# A helical minibinder against the exposed sheet of a DUF503 protein

A β-sheet face rich in valine, alanine and glycine poses an awkward chemical problem: it offers nonpolar surface to bury, but few large side chains to grip. Such is this site on the DUF503 domain-containing protein from Eisenbacteria bacterium, where aromatic and charged residues border the nonpolar patch. All structures here are computed, and each effect on binding is judged from a prediction model's assessment of the interface, not from measurement.

Target sequence: MFYAVGRLDLQIPGSQSLKEKRSVIGALKARLAQRLHCAVAEVDHQDLLQRSALGVAFVVSGPAAGANALEAARREVEQDPRAWVIDFATHVAALGDESSQWSWEDDEENG

Starting minibinder, 65 residues: QSEEERLRKFVEIYRLLRDIMREQFATNPDPDSDENIAARAIMKAFEVEAEENGFTLEELEEAAR

Modelled complex:
């Protein structure tokens, strides 16, 4: 298993109030969560009228599936004419188990 | 140079994950939901990855302030 995480930096050029921006961002978050089954949040620029950053996170079966999920998220946002994607930063890594080669009970003896 | 670039990248990933998971837990506080179980698994995996690269969560949290 792997996880995929991305930050979409957005411009919302037609927004003239935080209420209008929240309407656009709310619609984007709802569609991302519903269609792509990802965690999604506004992660920056909450106080700016025409900027936002959306964070998305996925659990996926492999690194190719992670890349595909991230690209699907970008495309979903790009289909809304009210928002422009101006940057997209991504990371994909193994969702390894918590048990390492050492167990949590197997610390070295007293020191 | 590359050490500083790697640190900056891990701080950015940490900040992103922290903000996503903070909102996820605030929106749905049920610790047994599939979403929150996955969120905690992602945070554990990131912690392991960061430590394998020489960064503790404490270092990343301090740098992310």
């Amino acid at each position: 298993m792997f996880y995929a995480v991305g930050r979409l930096d957005l411009q919302i050029p037609g927004s003239q109030s935080l209420k209008e921006k929240r309407s656009v961002i709310g619609a984007l978050k709802a569609r991302l969560a519903q269609r792509l089954h990802c965690a999604v949040a506004e992660v920056d620029h909450q106080d700016l009228l025409q900027r936002s950053a959306l964070g998305v996170a996925f659990v996926v079966s492999g690194p190719a599936a992670g890349a595909n999920a991230l690209e699907a998220a970008r495309r979903e946002v790009e289909q809304d004419p009210r928002a422009w994607v101006i940057d997209f930063a991504t990371h994909v890594a193994a969702l390894g188990d918590e048990s390492s080669q050492w167990s949590w009970e197997d610390d070295e003896e007293n020191g | 140079q590359s050490e500083e670039e790697r640190l900056r990248k891990f701080v950015e990933i940490y900040r992103l994950l922290r903000d996503i998971m903070r909102e996820q837990f605030a929106t749905n506080p049920d610790p047994d939901s599939d979403e929150n179980i996955a969120a905690r698994a992602i945070m554990k995996a990131f912690e392991v990855e960061a430590e394998e690269n020489g960064f503790t969560l404490e270092e990343l949290e301090e740098a992310a302030r």

Two binder helices meet the sheet. Helix 1 places Ile13 against target His91, Leu16 and Leu17 around target Val5, and Ile20 over target Ala39 and Gly55 to Ala57. Helix 2 brings Ile42, Ala45 and Glu49 to target Tyr3. Each variant carries two substitutions in the binder and is compared with the baseline, the best design up to that point.

## The histidine edge and the middle of the sheet

Ile13Thr/Met21Gln scores far below the starting design. Threonine still meets target His91, while Gln21 gives up methionine's faint contact with target Ala57. Both substitutions add polarity near the sheet, which may make burial less favorable, but the small contact changes do not explain so large a drop.

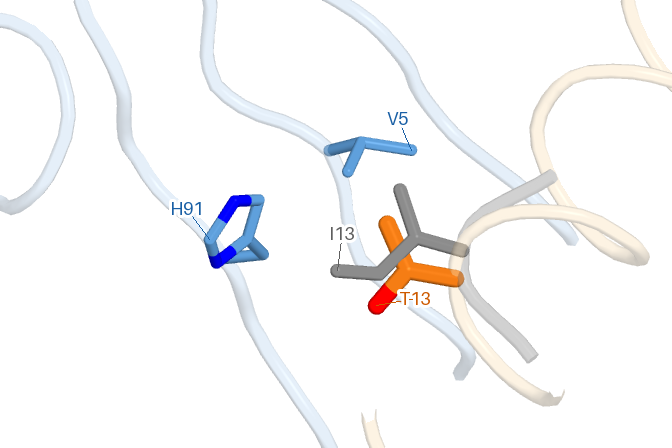
Ile13Thr beside target Val5 and His91, with the old side chain in gray, the new one in orange and target residues in blue. Here and below, any dashes link polar atoms that lie close in one sampled model; the text counts only contacts that most of the models share.

Leu16Ile/Ile42Leu is predicted to bind worse than the baseline. Ile16 keeps target Val5 and Arg7 but trades Gly6 and Val43 for Gly55, and Leu42 retains target Tyr3 and Val59. Nearby, binder Ile13 replaces Leu17 against target Val5, and binder Ile20 loses target Gly55. Since both substitutions exchange isomers, the cost probably lies in side-chain shape.

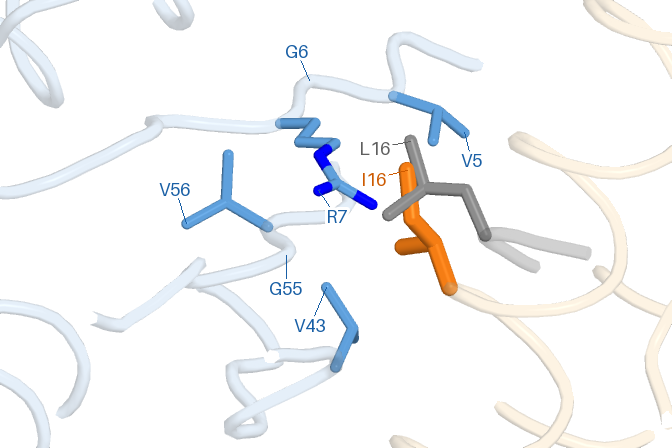
Leu16Ile with target Val5, Gly6, Arg7, Val43 and Gly55.

## The target's tail and the neighboring strands

With Lys9Arg/Glu35Arg, the design scores above the baseline. Neither original residue has a stable partner on the target, whereas Arg9 hydrogen-bonds to target His91 and Arg35 lies against target Trp104. Arginine's length and flat guanidinium group suit both roles, though either substitution could account for the gain. Both are carried forward into the new baseline.

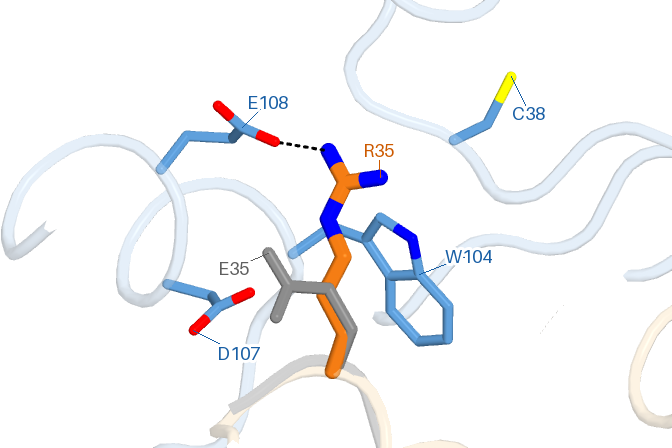
Glu35Arg with target Cys38, Trp104, Asp107 and Glu108, the old binder laid onto the new pose.

Leu16Tyr/Ile42Tyr falls far below this baseline. Beforehand, Leu16 covers target Val5, Gly6, Arg7 and Val43, and Ile42 meets target Tyr3 and Leu95. The variant cannot be placed reliably on the target, so its contacts are unknown. Two bulky rings bearing hydroxyl groups may be too much to fit between helices and sheet.

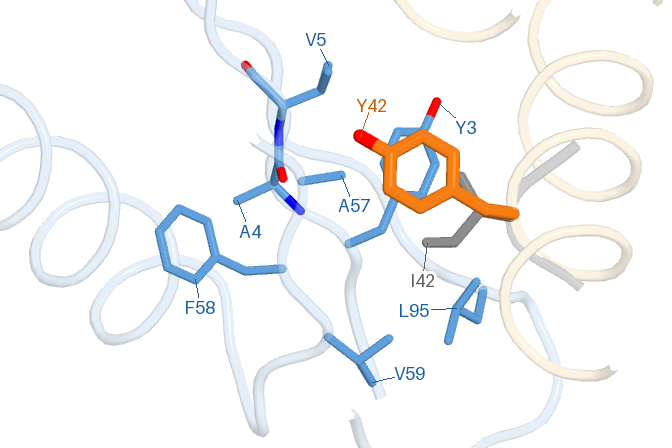
Ile42Tyr near target Tyr3, Ala57, Val59 and Leu95, the variant laid onto the earlier design's pose.

For Ile13Asn/Asp34Trp, predicted binding is much worse. Asn13 remains against target His91. Asp34 only grazes target Ser103 and Asp106, and the tryptophan replacing it finds no lasting partner. A polar residue at position 13 again accompanies a large loss, which suggests a preference for hydrocarbon there, although the tryptophan may contribute.

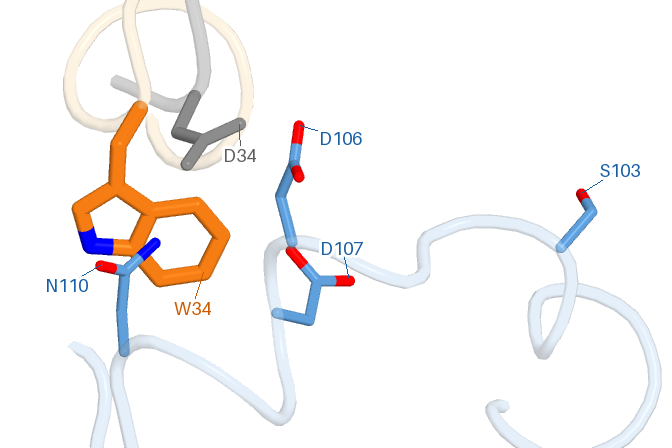
Asp34Trp with target Ser103, Asp106, Asp107 and Asn110.

## The first strand and the nonpolar floor

Ala38Arg/Ala45Leu is predicted to bind better than the baseline. Ala38 only brushes target Val59 and Trp102, while Arg38 rests against Val59. Leu45 keeps alanine's contact with target Tyr3 and exchanges Leu95 for Met1 and Phe2. The longer side chains plausibly cover surface that alanine cannot reach.

The pose also shifts: binder Met21 and Gln24 reach target Ala39, and target Ala57 passes from binder Ile20 to Ile42. The benefit may therefore be spread across the interface. Both substitutions join the baseline, in which Arg9 now forms a salt bridge with target Asp97.

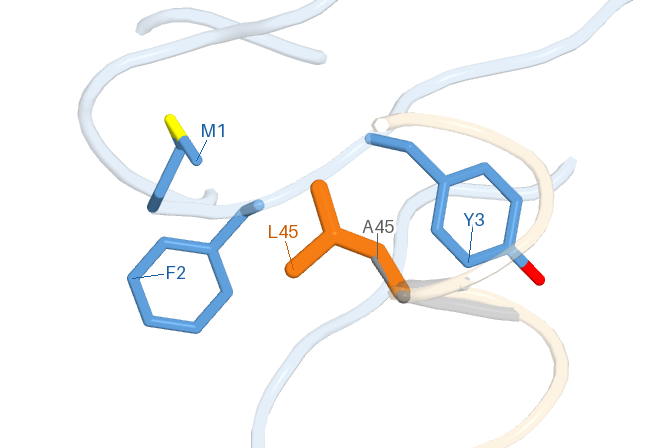
Ala45Leu with target Met1, Phe2 and Tyr3, the old binder laid onto the new pose.

Ile20Met/Ile42Val scores far below the updated baseline. Met20 keeps target Ala39, Gly55 and Val56 and adds Val40, Ala41, Val43 and Ala57, while the shorter Val42 loses target Val59. The binder moves, bringing Arg38 to target His37 and Cys38 but separating Met21 and Gln24 from target Ala39, and Leu45 from target Phe2. Methionine's wider reach apparently does not make up for the lost fit.

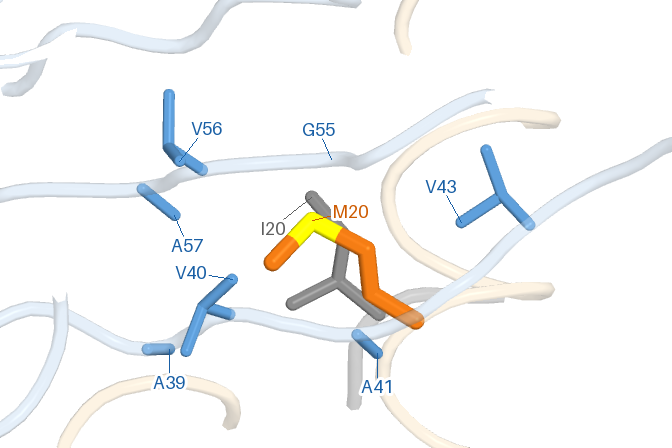
Ile20Met among target Ala39, Val40, Ala41, Val43 and Gly55 to Ala57.

Much worse binding is predicted for Arg9Leu/Ile42Val. Leu9 contacts target Trp102 in place of the salt bridge to Asp97, and Val42 holds target Tyr3 and Ala57 but releases Phe58 and Val59. Binder Arg38 gains a hydrogen bond to the backbone of target His37, while Met21 leaves target Ala39. The missing charge pair and the thinner packing are both plausible causes.

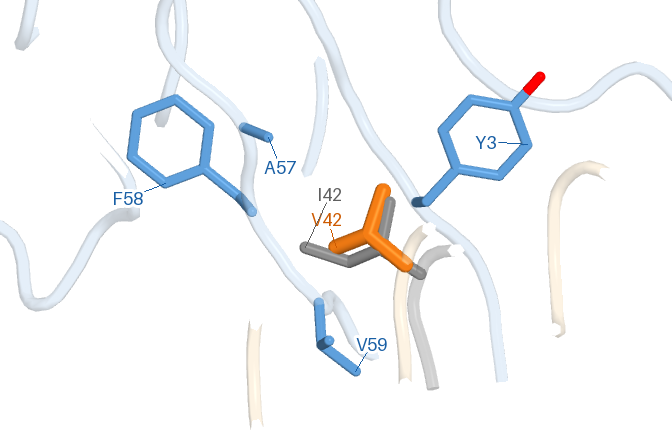
Ile42Val with target Tyr3, Ala57, Phe58 and Val59.

The Ile20Met/Glu49Asp variant lands far below the baseline. Methionine spreads over the same enlarged patch as before. Asp49 stays against target Tyr3 and Ala93 and keeps the hydrogen bond to Tyr3, but loses the one to His91, presumably for lack of reach. Binder Leu45 gains target Val59, yet Met21 and Gln24 lose target Ala39, and Ile42 loses target Tyr3. Both Met20 variants thus disturb the contacts around Ala39, though neither isolates methionine's effect.

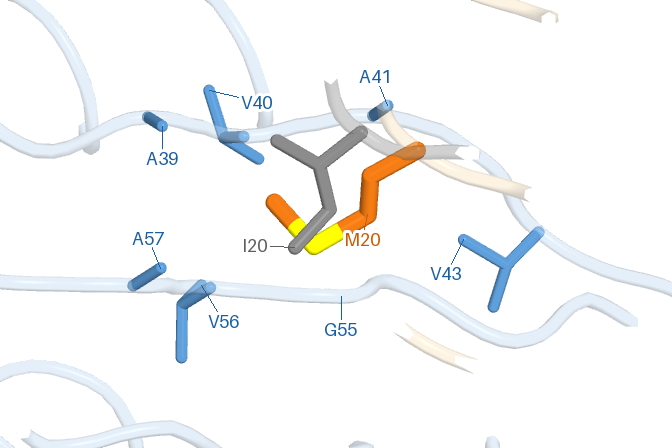
Ile20Met with target Ala39 to Ala41, Val43, Gly55, Val56 and Ala57.

## Along the binding face of helix 1

Ile13Val/Gln24Leu scores below the baseline. Valine preserves the contact with target His91. Leu24 only skims target Ala39 and Val40, where glutamine sits against Ala39, and binder Met21 loses that alanine too. The smaller residue at position 13 or the looser fit around Ala39 could be responsible.

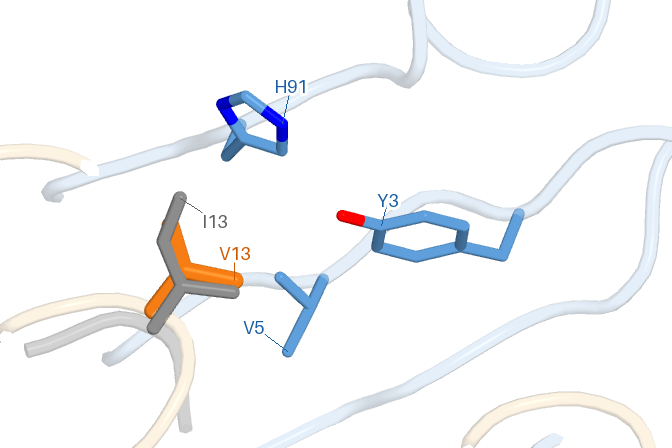
Ile13Val beside target Tyr3, Val5 and His91.

Arg9Asn/Ile42Leu is expected to bind much worse. Short, neutral Asn9 loses the salt bridge to target Asp97 and makes no consistent contact instead. Leu42 retains target Ala57, Phe58 and Val59 but misses Tyr3. Elsewhere, binder Ile20 gains target Ala41 and Met21 loses target Ala39. The result is consistent with a useful salt bridge, but both variants that remove Arg9 also change Ile42.

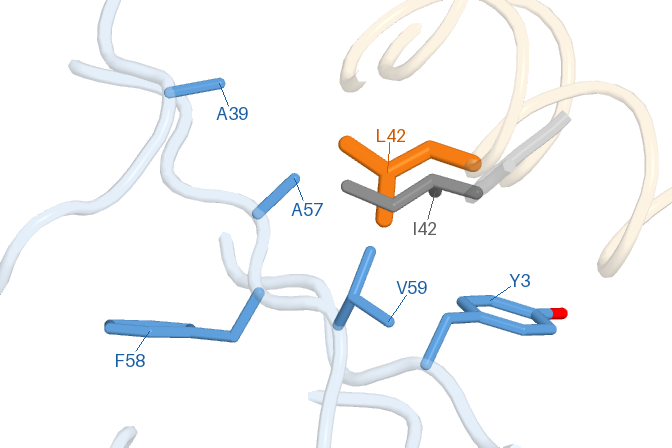
Ile42Leu with target Tyr3, Ala39 and Ala57 to Val59.

Leu17Lys/Ile20Val puts the design far below the baseline. The original residues cover target Val5 (Leu17) and target Ala39, Gly55 and Val56 (Ile20), and the variant has no dependable bound arrangement to compare. Lysine would bring a charge onto nonpolar surface while valine would fill less space over the sheet, and either could undermine the interface.

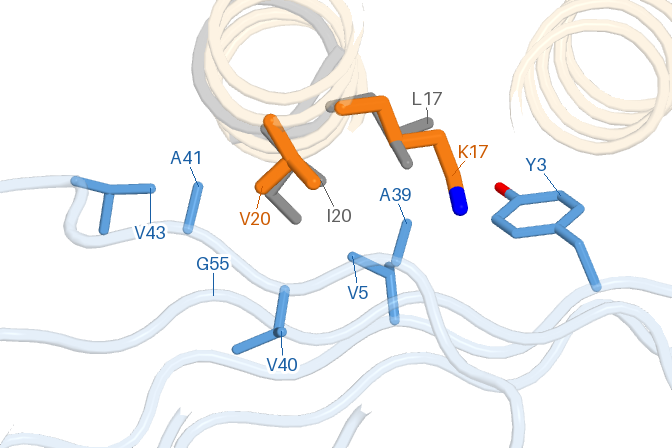
Ile20Val and Leu17Lys near target Val5, Ala39, Val43 and Gly55, the variant laid onto the earlier design's pose.

With Leu16Ser/Leu45Val, modelled binding is much worse. Leu16 normally spans target Val5 to Arg7 and Val43, and Leu45 spans target Met1 to Tyr3. The variant's position is too uncertain to assign contacts. Shrinking both leucines, and making one position polar, probably removes nonpolar support from both helices at once.

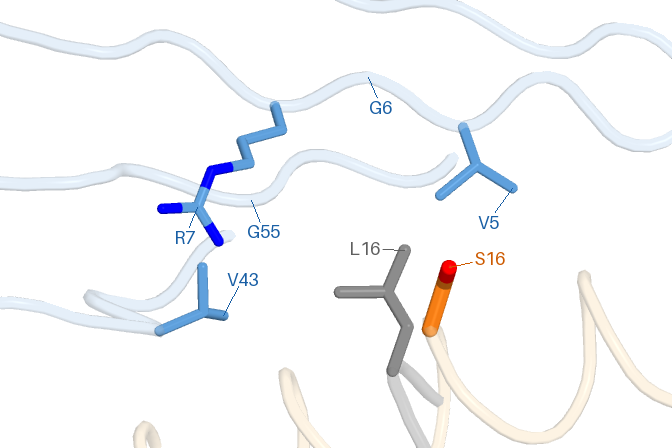
Leu16Ser with target Val5, Gly6, Arg7, Val43 and Gly55.

## The lysine rim and the patch around Ala39

Ile13Leu/Glu23Ile comes in below the baseline. Leu13 still touches target His91 and Ile23 still touches target Ala41, but glutamate's salt bridge to target Lys29 disappears. Binder Gln24 also loses target Ala39. Leaving the lysine without its partner is a likely cost, although the altered branching at position 13 may matter too.

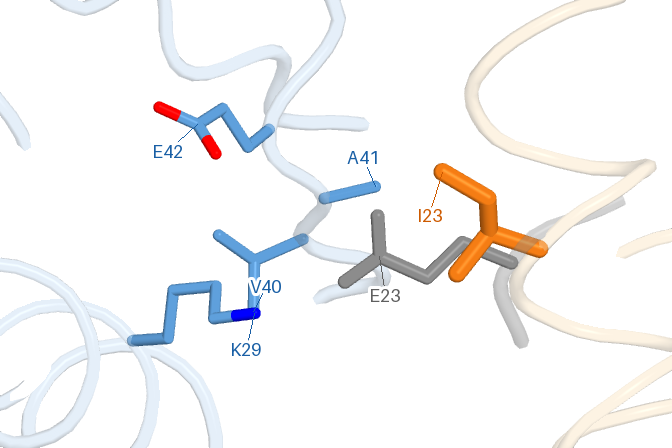
Glu23Ile beside target Lys29, Val40, Ala41 and Glu42.

Ile20Leu/Arg38Glu is predicted to bind worse. Leu20 adds target Val40, Ala41 and Ala57 to isoleucine's contacts, and Glu38 remains against target Val59. As in the methionine variants, broader contact at position 20 comes with binder Met21 and Gln24 leaving target Ala39. The charge reversal might also be unfavorable against a target with an acidic tail, but no contact shows this.

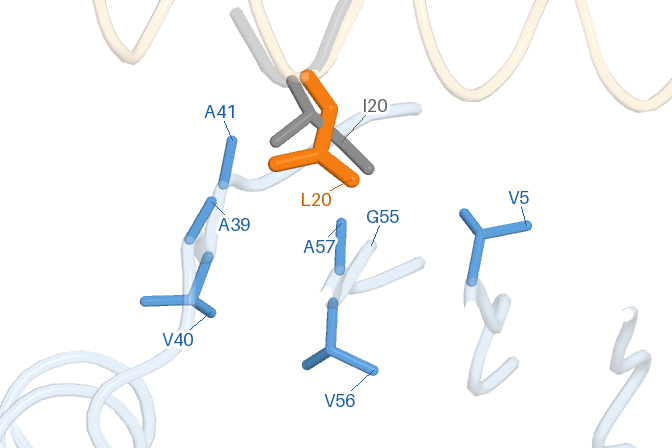
Ile20Leu with target Val5, Ala39 to Ala41 and Gly55 to Ala57.

Ile20Phe/Arg38Val scores far below the baseline. No trustworthy pose emerges, so it is unclear what replaces the contacts of Ile20 with target Ala39, Gly55 and Val56, or of Arg38 with target Val59. A rigid ring may hold helix 1 away from the sheet, and valine is both shorter than arginine and less suited to a helix.

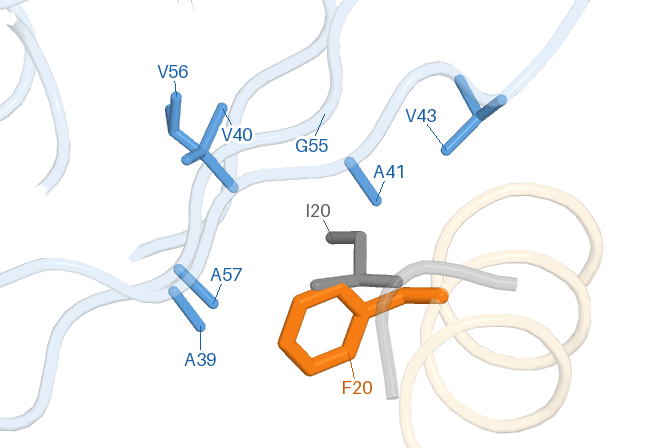
Ile20Phe near target Ala39, Ala41, Val43 and Gly55 to Ala57, the variant laid onto the earlier design's pose.

## The whole interface

The best design overall is Lys9Arg/Glu35Arg/Ala38Arg/Ala45Leu. It is predicted to bind better than the starting design, and its interface is modelled with confidence.

Final sequence: QSEEERLRRFVEIYRLLRDIMREQFATNPDPDSDRNIRARAIMKLFEVEAEENGFTLEELEEAAR

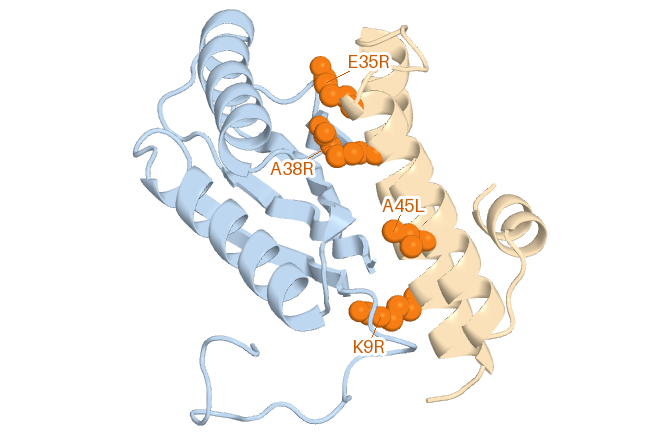
The final complex, with the target in pale blue, the binder in pale orange and side chains that differ from the start as orange spheres.

The predictions favor a core of medium-sized aliphatic side chains. Binder Leu16 and Leu17 cover target Val5, Ile20 sits over target Ala39 and Gly55, and Ile42 links target Tyr3 with Ala57 to Val59. Isoleucine also appears to suit position 13, against target His91. Shape seems to count for more than breadth of contact, since even variants with leucine and isoleucine interchanged score lower. Helix 2 accommodates longer side chains in Arg38 and Leu45, in a pose that brings Met21 and Gln24 of helix 1 onto target Ala39.

At the rim, the favored design uses long, charged side chains: Arg9 for target Asp97, Glu23 for target Lys29, and Glu49 for target Tyr3 and His91. Arg35 has no steady contact in the final pose, so its role is uncertain.

Because the substitutions come in pairs, each preference remains an inference. Taken together, the predictions favor keeping those polar partners and avoiding aromatic rings at binder positions 16, 20 and 42, polar or charged residues at 13, 16 and 17, methionine at 20, and shorter side chains at 20, 42 and 45.